Replacements in a minibinder against a Solirubrobacter response regulator receiver domain

The target is the response regulator receiver domain-containing protein from Solirubrobacter.

Target sequence: MRMSVRVLLIDDDARFRSLARAVLDASGLDVIGEAGTAADGAVFAAQLEPDAILLDCGLPDGDGVMLAGQLSALPCSPRVLLTSSDPDATTAEDAVRHGACGFVRKHDLPGEGTDLLAGLA

Starting minibinder: MSEEEKFEKFKEALREFLRAYFGDDGEELLDKLLRELEENKLSPREKRRVLWRVMMELIEEDDR

The predicted pose of the binder on its target:
Amino acid sequence: MRMSVRVLLIDDDARFRSLARAVLDASGLDVIGEAGTAADGAVFAAQLEPDAILLDCGLPDGDGVMLAGQLSALPCSPRVLLTSSDPDATTAEDAVRHGACGFVRKHDLPGEGTDLLAGLA
Amino acid sequence: MSEEEKFEKFKEALREFLRAYFGDDGEELLDKLLRELEENKLSPREKRRVLWRVMMELIEEDDR
């Protein structure tokens, strides 16, 4: 029986994904997959059925804010947290309007972000 | 796993990351940061946040 929230990472920066895996693991979350593009992210989300998704707003092949709506509508209904290095990439209000559970800056991922992924906030 | 054990694994992951991407200079940075953090009586979670923010700044500077 699984005890951890299963998380899919969607971000085109492999360095960020490596660091994000480390901090999510330290927060008790289970990173079960990674994708570097919107297209791969959509395929993996359907295949892996994660509980939550950490989604970069800026992907090489698409807009992460728009992808959030598509992903949150999947049958597995994952919590989609949008993130960016750019504080002006979107707003929490706009993120929620598109079906995400929120938006955090990458600098704020530990704490606020990991709580949202875990469904605690 | 305890918060202390989780933090130890996080430190190990950061060291591996820094060695891979930034070499000896990255490992020296981590050692310096860890010494400073131990002097400030921070919780494991607080230390993790500080280290995380430094890592985010480091990869942003590397993009230039």
């Amino acid at each position: 029986m699984r005890m951890s929230v299963r998380v899919l990472l969607i971000d085109d920066d492999a360095r960020f994904r490596s660091l994000a895996r480390a901090v999510l693991d330290a927060s008790g979350l289970d990173v079960i997959g990674e994708a570097g593009t919107a297209a791969d992210g959509a395929v993996f989300a359907a295949q892996l059925e994660p509980d939550a998704i950490l989604l970069d707003c800026g992907l090489p092949d698409g807009d992460g804010v728009m992808l959030a709506g598509q992903l949150s509508a999947l049958p597995c209904s994952p919590r989609v947290l949008l993130t960016s290095s750019d504080p002006d990439a979107t707003t929490a209000e706009d993120a929620v309007r598109h079906g995400a559970c929120g938006f955090v800056r990458k600098h704020d991922l530990p704490g606020e972000g990991t709580d949202l992924l875990a469904g605690l906030a | 796993m305890s918060e202390e054990e989780k933090f130890e694994k996080f430190k190990e992951a950061l060291r591996e990351f820094l060695r891979a991407y930034f070499g000896d200079d990255g490992e020296e940075l981590l050692d310096k940061l860890l010494r400073e953090l131990e002097e400030n009586k921070l919780s494991p979670r607080e230390k993790r946040r500080v280290l995380w923010r430094v890592m985010m700044e480091l990869i942003e500077e590397d993009d230039r």

All structures and binding outcomes here are computed predictions, and none comes from an assay.

The first design makes p.Phe17Lys in binder helix 1, where the phenylalanine rests against Arg15, Ser18 and Leu19 of a target helix. It ranks far lower than the starting sequence, which remains the incumbent. No reliable binding pose emerges, probably because lysine removes the ring and brings a positive charge near target Arg15.

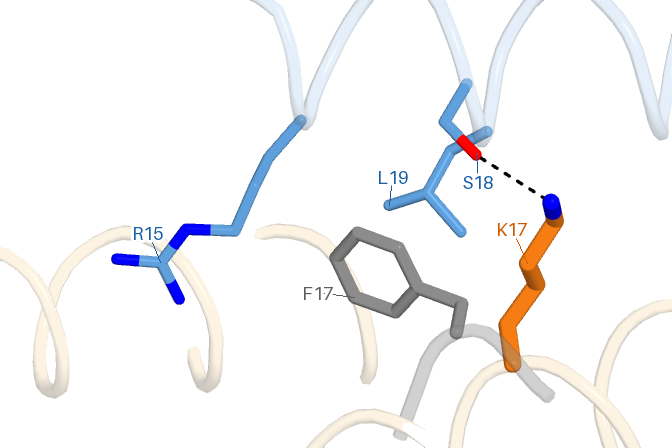
Binder p.Phe17Lys beside target Arg15, Ser18 and Leu19, with the old side chain gray, the new one orange and target residues blue. In every panel, a dashed line is a polar contact in that particular model; the text follows the consensus of the predictions, so the two can differ.

Replacing the same ring through p.Phe17Leu keeps the site hydrophobic. Predicted affinity falls sharply. Leucine reaches only target Leu19, and binder Phe10, Arg48 and Ile59 each lose a contact, so hydrophobicity without the ring's breadth seems insufficient.

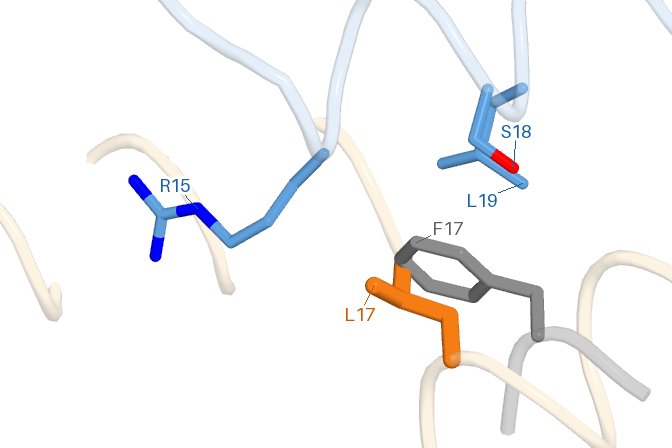
Binder p.Phe17Leu with target Arg15, Ser18 and Leu19.

In binder helix 3, p.Arg48Ile replaces an arginine lying against target Val23 and Ala26. The design ranks higher and becomes the incumbent. Isoleucine only grazes target Val23 and Pro110. Binder Lys9 and Ala13 gain contacts with target Asp25 and Ala22, respectively, while binder Phe10 loses target Ala26. Removing a bulky charge from a nonpolar patch may let helix 1 settle differently.

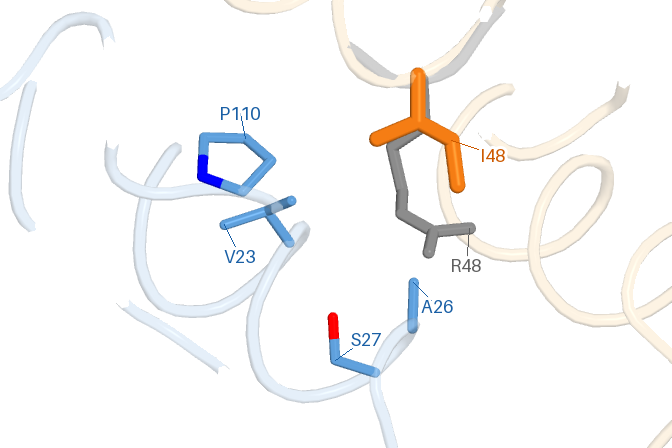
Binder p.Arg48Ile with target Val23, Ala26, Ser27 and Pro110.

Further along helix 3, p.Glu57Gln neutralizes a glutamate that just brushes His107 in a target loop. Predicted binding is essentially unchanged, and the incumbent stays. Glutamine makes no lasting target contact, suggesting a peripheral position.

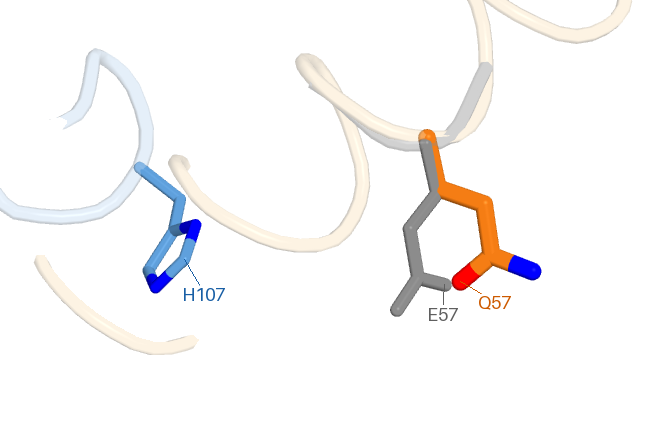
Binder p.Glu57Gln with target His107.

The replacement p.Tyr21His alters a helix 1 ring that leans on target Arg15. It ranks level with the incumbent and is not kept. Histidine holds that contact, although binder Lys6 loses target Ala26. A smaller ring apparently serves here.

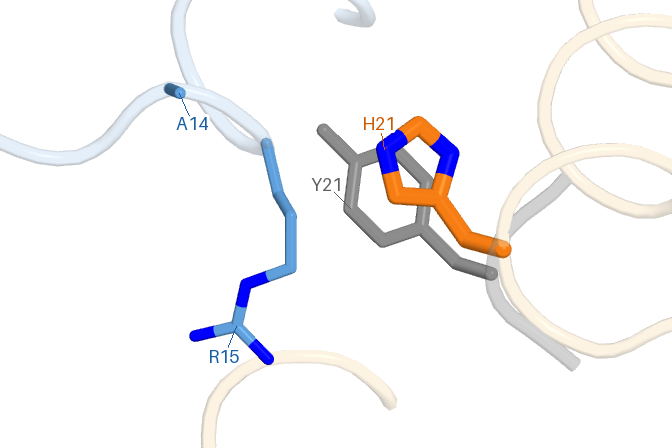
Binder p.Tyr21His with target Ala14 and Arg15.

The next design carries p.Trp52Phe in helix 3. The tryptophan spans target Phe16, Leu19, Ala20 and Val23 in the helix and His107, Leu109 and Pro110 in the loop, and hydrogen-bonds to the target's Lys106 backbone. Predicted affinity holds about steady, so the incumbent stands. Phenylalanine loses that bond along with Phe16 and Ala20. Other contacts shift both ways, including a new hydrogen bond from binder Glu60 to target His107, and the changes may offset one another.

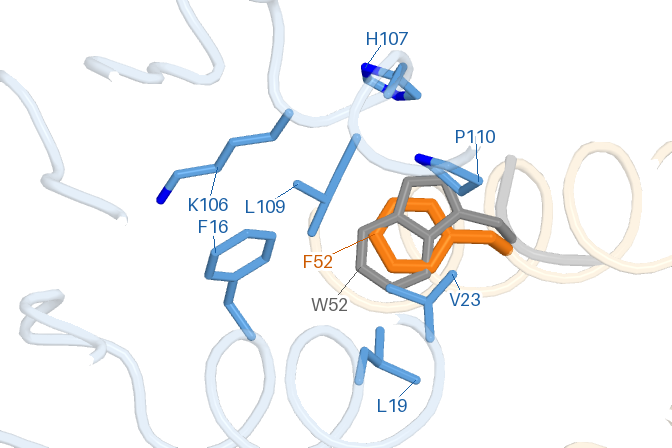
Binder p.Trp52Phe with target Phe16, Leu19, Val23, Lys106, His107, Leu109 and Pro110.

Next door, p.Arg53His replaces an arginine that lies against target His107, hydrogen-bonds to its backbone and forms a salt bridge with target Asp108. The calculation has no real preference, and arginine stays. Histidine retains only the packing against His107, implying that the polar links add little.

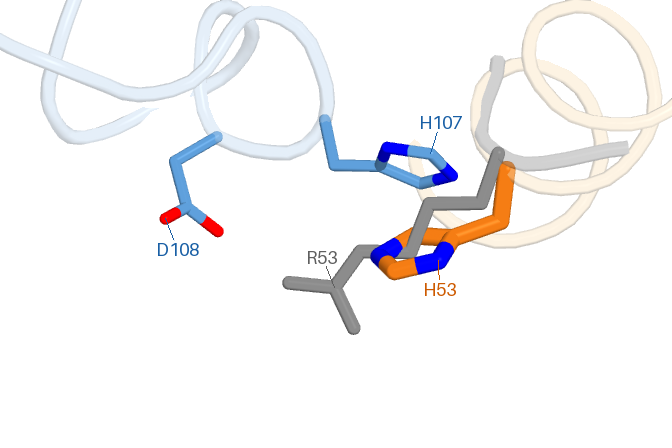
Binder p.Arg53His with target His107 and Asp108.

Back in helix 1, p.Phe10Asn replaces a ring covering target Ala22 and Val23. The design is predicted to bind far more weakly. Asparagine scarcely reaches those residues or Ala26, and binder Phe17 and Ile59 also lose contacts. A short polar side chain is probably poor cover for this nonpolar surface.

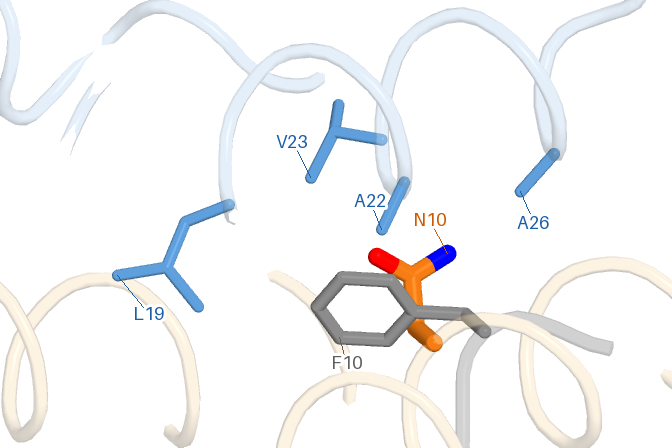
Binder p.Phe10Asn with target Leu19, Ala22, Val23 and Ala26.

With p.Arg53Ser, a small hydroxyl side chain replaces the binder's link to target His107 and Asp108. The ranking hardly moves, and the incumbent is retained. Serine only skims His107, so even the packing here looks dispensable.

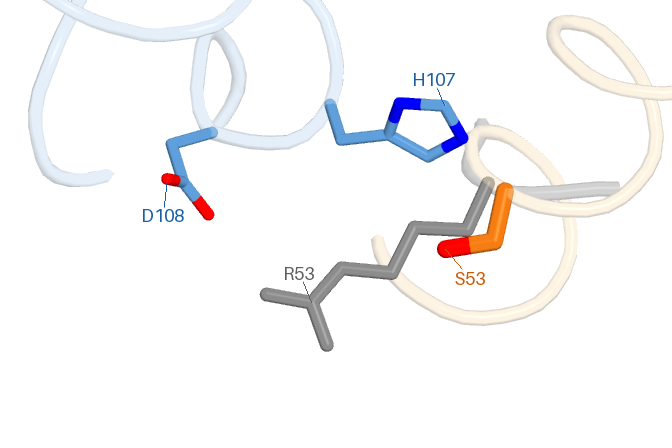
Binder p.Arg53Ser with target His107 and Asp108.

The replacement p.Phe10Met puts a flexible nonpolar chain where the ring meets target Ala22 and Val23. It is strongly disfavored by the calculation. Methionine keeps only Val23, while binder Lys6 gains target Ser27 and binder Lys9 loses target Asp25. The ring's flat, rigid shape likely matters.

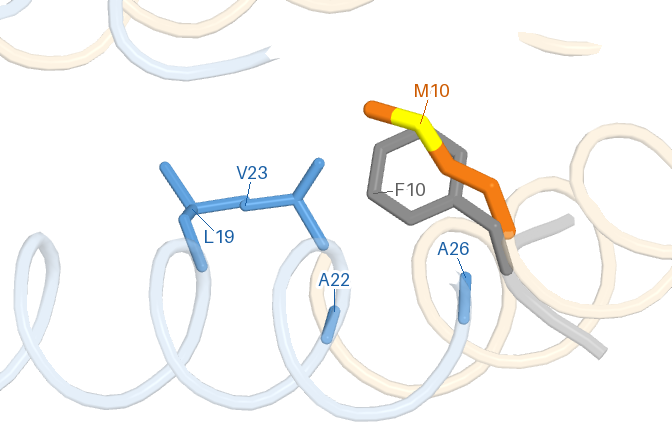
Binder p.Phe10Met with target Leu19, Ala22, Val23 and Ala26.

In p.Phe17Ala, a methyl group replaces the ring lying across target Arg15, Ser18 and Leu19. Predicted binding is much weaker. Alanine touches only Leu19, binder Met55 loses that same residue, and the backbone of binder Ile59 loses its hydrogen bond to Arg15. Phe17 appears to support neighboring contacts as well as its own.

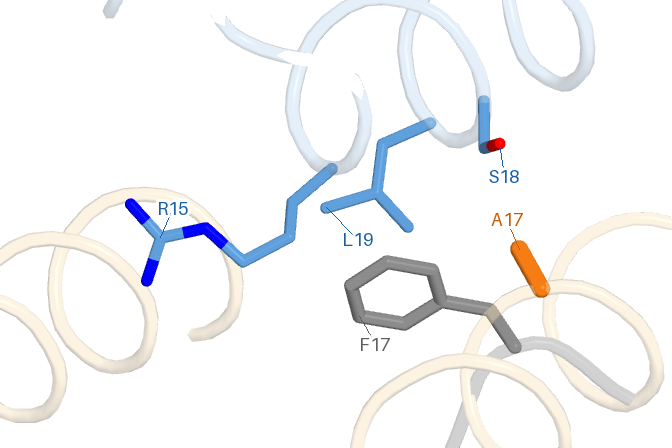
Binder p.Phe17Ala with target Arg15, Ser18 and Leu19.

Another design makes p.Arg49Lys in helix 3, where arginine lightly touches target Pro110 and Gly111. It ranks about the same and is not carried forward. Lysine sits more firmly on Pro110, but the two long, positive side chains seem interchangeable.

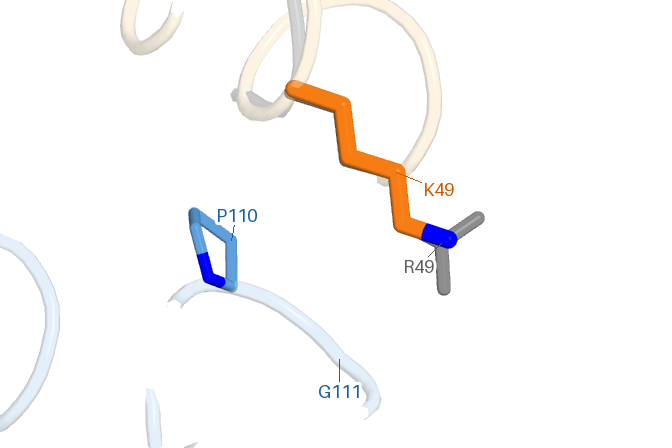
Binder p.Arg49Lys with target Pro110 and Gly111.

With p.Phe10Ile, a branched hydrophobe replaces the ring over target Ala22 and Val23. Predicted affinity falls, though less steeply than with asparagine or methionine. Isoleucine contacts target Val23 and Ala26 but misses Ala22, and binder Lys9, Ala13 and Phe17 each lose a contact. Its compact bulk may be a partial substitute for the ring.

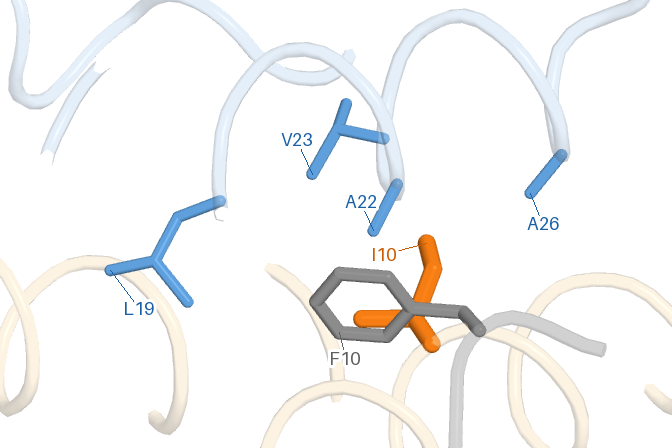
Binder p.Phe10Ile with target Leu19, Ala22, Val23 and Ala26.

The replacement p.Glu57Gly removes the side chain at the edge of target His107. Predicted binding is comparable, and glutamate stays. Glycine also makes only glancing contact, again suggesting that this position contributes little.

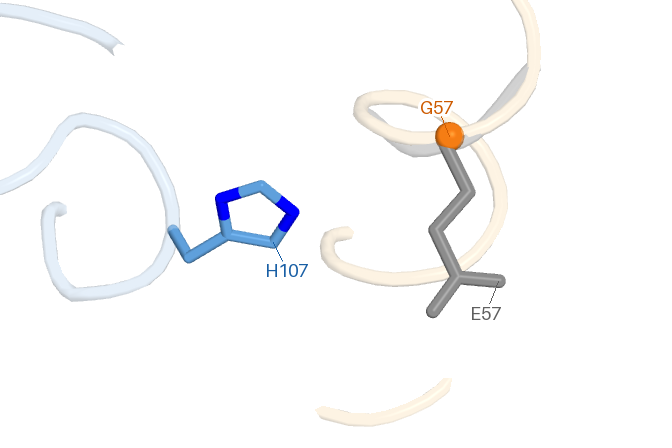
Binder p.Glu57Gly with target His107.

In p.Arg53Leu, a nonpolar residue replaces the arginine bonded to target His107 and Asp108. The design ties with the incumbent, which stays. Leucine rests on His107, while binder Arg49 takes over the backbone hydrogen bond and the salt bridge. That may compensate, although histidine and serine are tolerated without it.

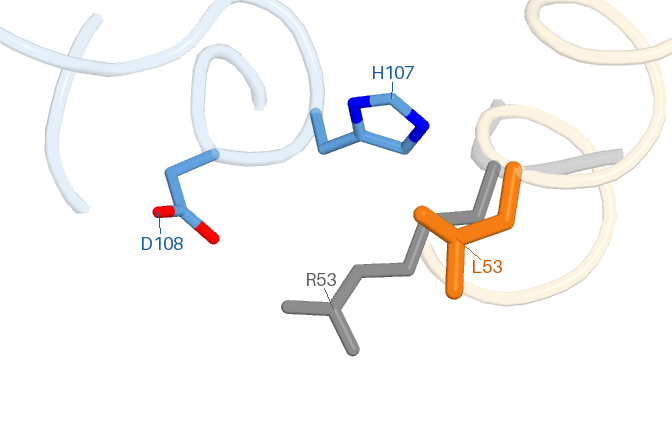
Binder p.Arg53Leu with target His107 and Asp108.

The replacement p.Trp52Asn puts a small amide in place of the large ring that bridges the target's helix and loop and bonds to its Lys106 backbone. This design is predicted to bind more tightly and becomes the incumbent. Asparagine touches only Val23 and Pro110 through packing, but hydrogen-bonds to the backbones of both Lys106 and His107 in the target. Binder Phe10, Arg49 and Glu60 gain contacts with target Ala26, Pro110 and His107, respectively, while binder Lys9 and Ile59 lose some. Since phenylalanine gives no gain, the benefit plausibly comes from a compact amide pairing with the loop backbone.

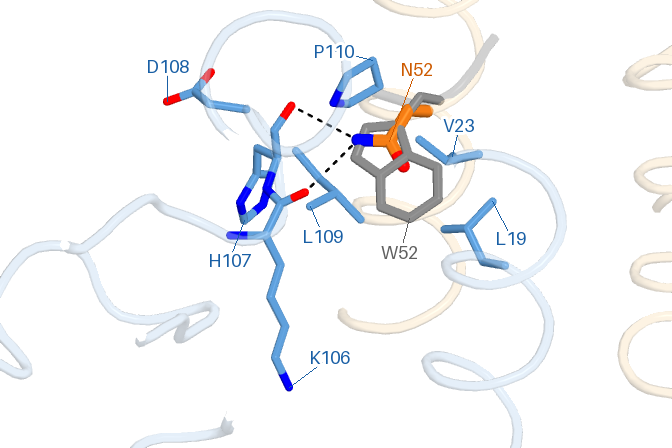
Binder p.Trp52Asn with target Leu19, Val23, Lys106, His107, Asp108, Leu109 and Pro110.

Early in helix 1, p.Lys6Gln changes a lysine that only just reaches target Ala26. Predicted affinity is much the same, so the incumbent holds. Glutamine lies against Ala26 and hydrogen-bonds to its backbone, but such a bond at the rim may be worth little in competition with water.

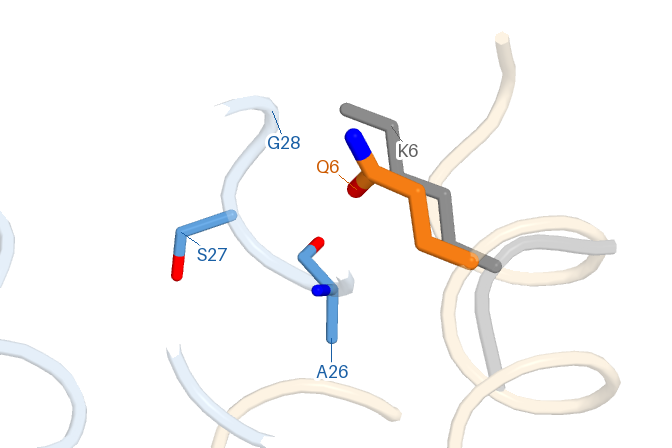
Binder p.Lys6Gln with target Ala26, Ser27 and Gly28.

Near the end of helix 3, p.Glu60Tyr replaces the glutamate hydrogen-bonded to target His107. The design ranks lower. Tyrosine contacts target Asp13, Ser85 and Lys106, hydrogen-bonding to Asp13 and Lys106, and binder Ile59 regains its bond to target Arg15. However, the His107 bond disappears, binder Ala13 leaves target Ala22, and binder Asp62 and Asp63 lose their salt bridges to target Arg15. These losses probably outweigh the gains.

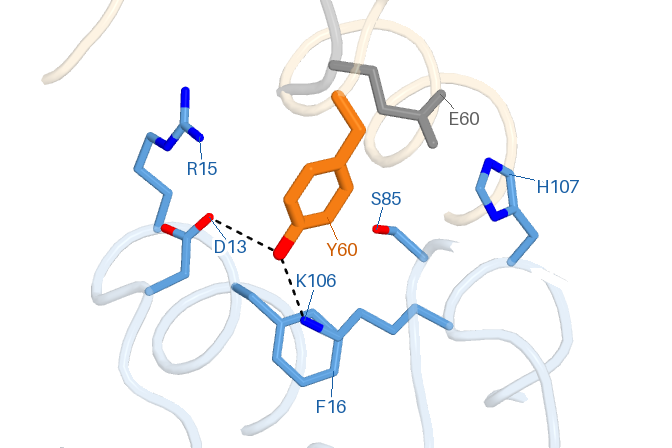
Binder p.Glu60Tyr with target Asp13, Arg15, Phe16, Ser85, Lys106 and His107.

The best design overall carries p.Arg48Ile and p.Trp52Asn. It ranks higher than the starting minibinder, and its interface is predicted with confidence.

Final minibinder: MSEEEKFEKFKEALREFLRAYFGDDGEELLDKLLRELEENKLSPREKIRVLNRVMMELIEEDDR

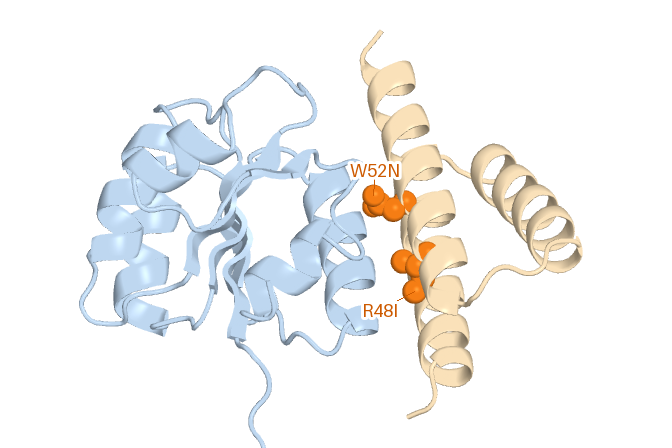
The final complex, with the target pale blue, the binder pale orange and the side chains that differ from the start as orange spheres.

Against the target helix running from Arg15 to Ala26, the predictions favor phenylalanine at binder positions 10 and 17. Every alternative tried there, hydrophobic or polar, weakens predicted binding. They also favor nonpolar isoleucine over arginine at binder position 48, near target Pro110, and a small amide over a large ring at position 52, where it can hydrogen-bond to the backbone of target Lys106 and His107.

Binder Met55, Met56 and Ile59 supply further packing around target Arg15, Phe16 and Leu19, and binder Asp62 and Asp63 pair with Arg15, though none of these is tested directly. At binder position 60, the predictions favor glutamate over a bulky tyrosine that costs those salt bridges. Binder positions 6, 21, 49, 53 and 57 tolerate the replacements tried. Overall, the calculation favors keeping both phenylalanines, matching the loop backbone with a compact polar group, and avoiding new edge contacts that displace established ones.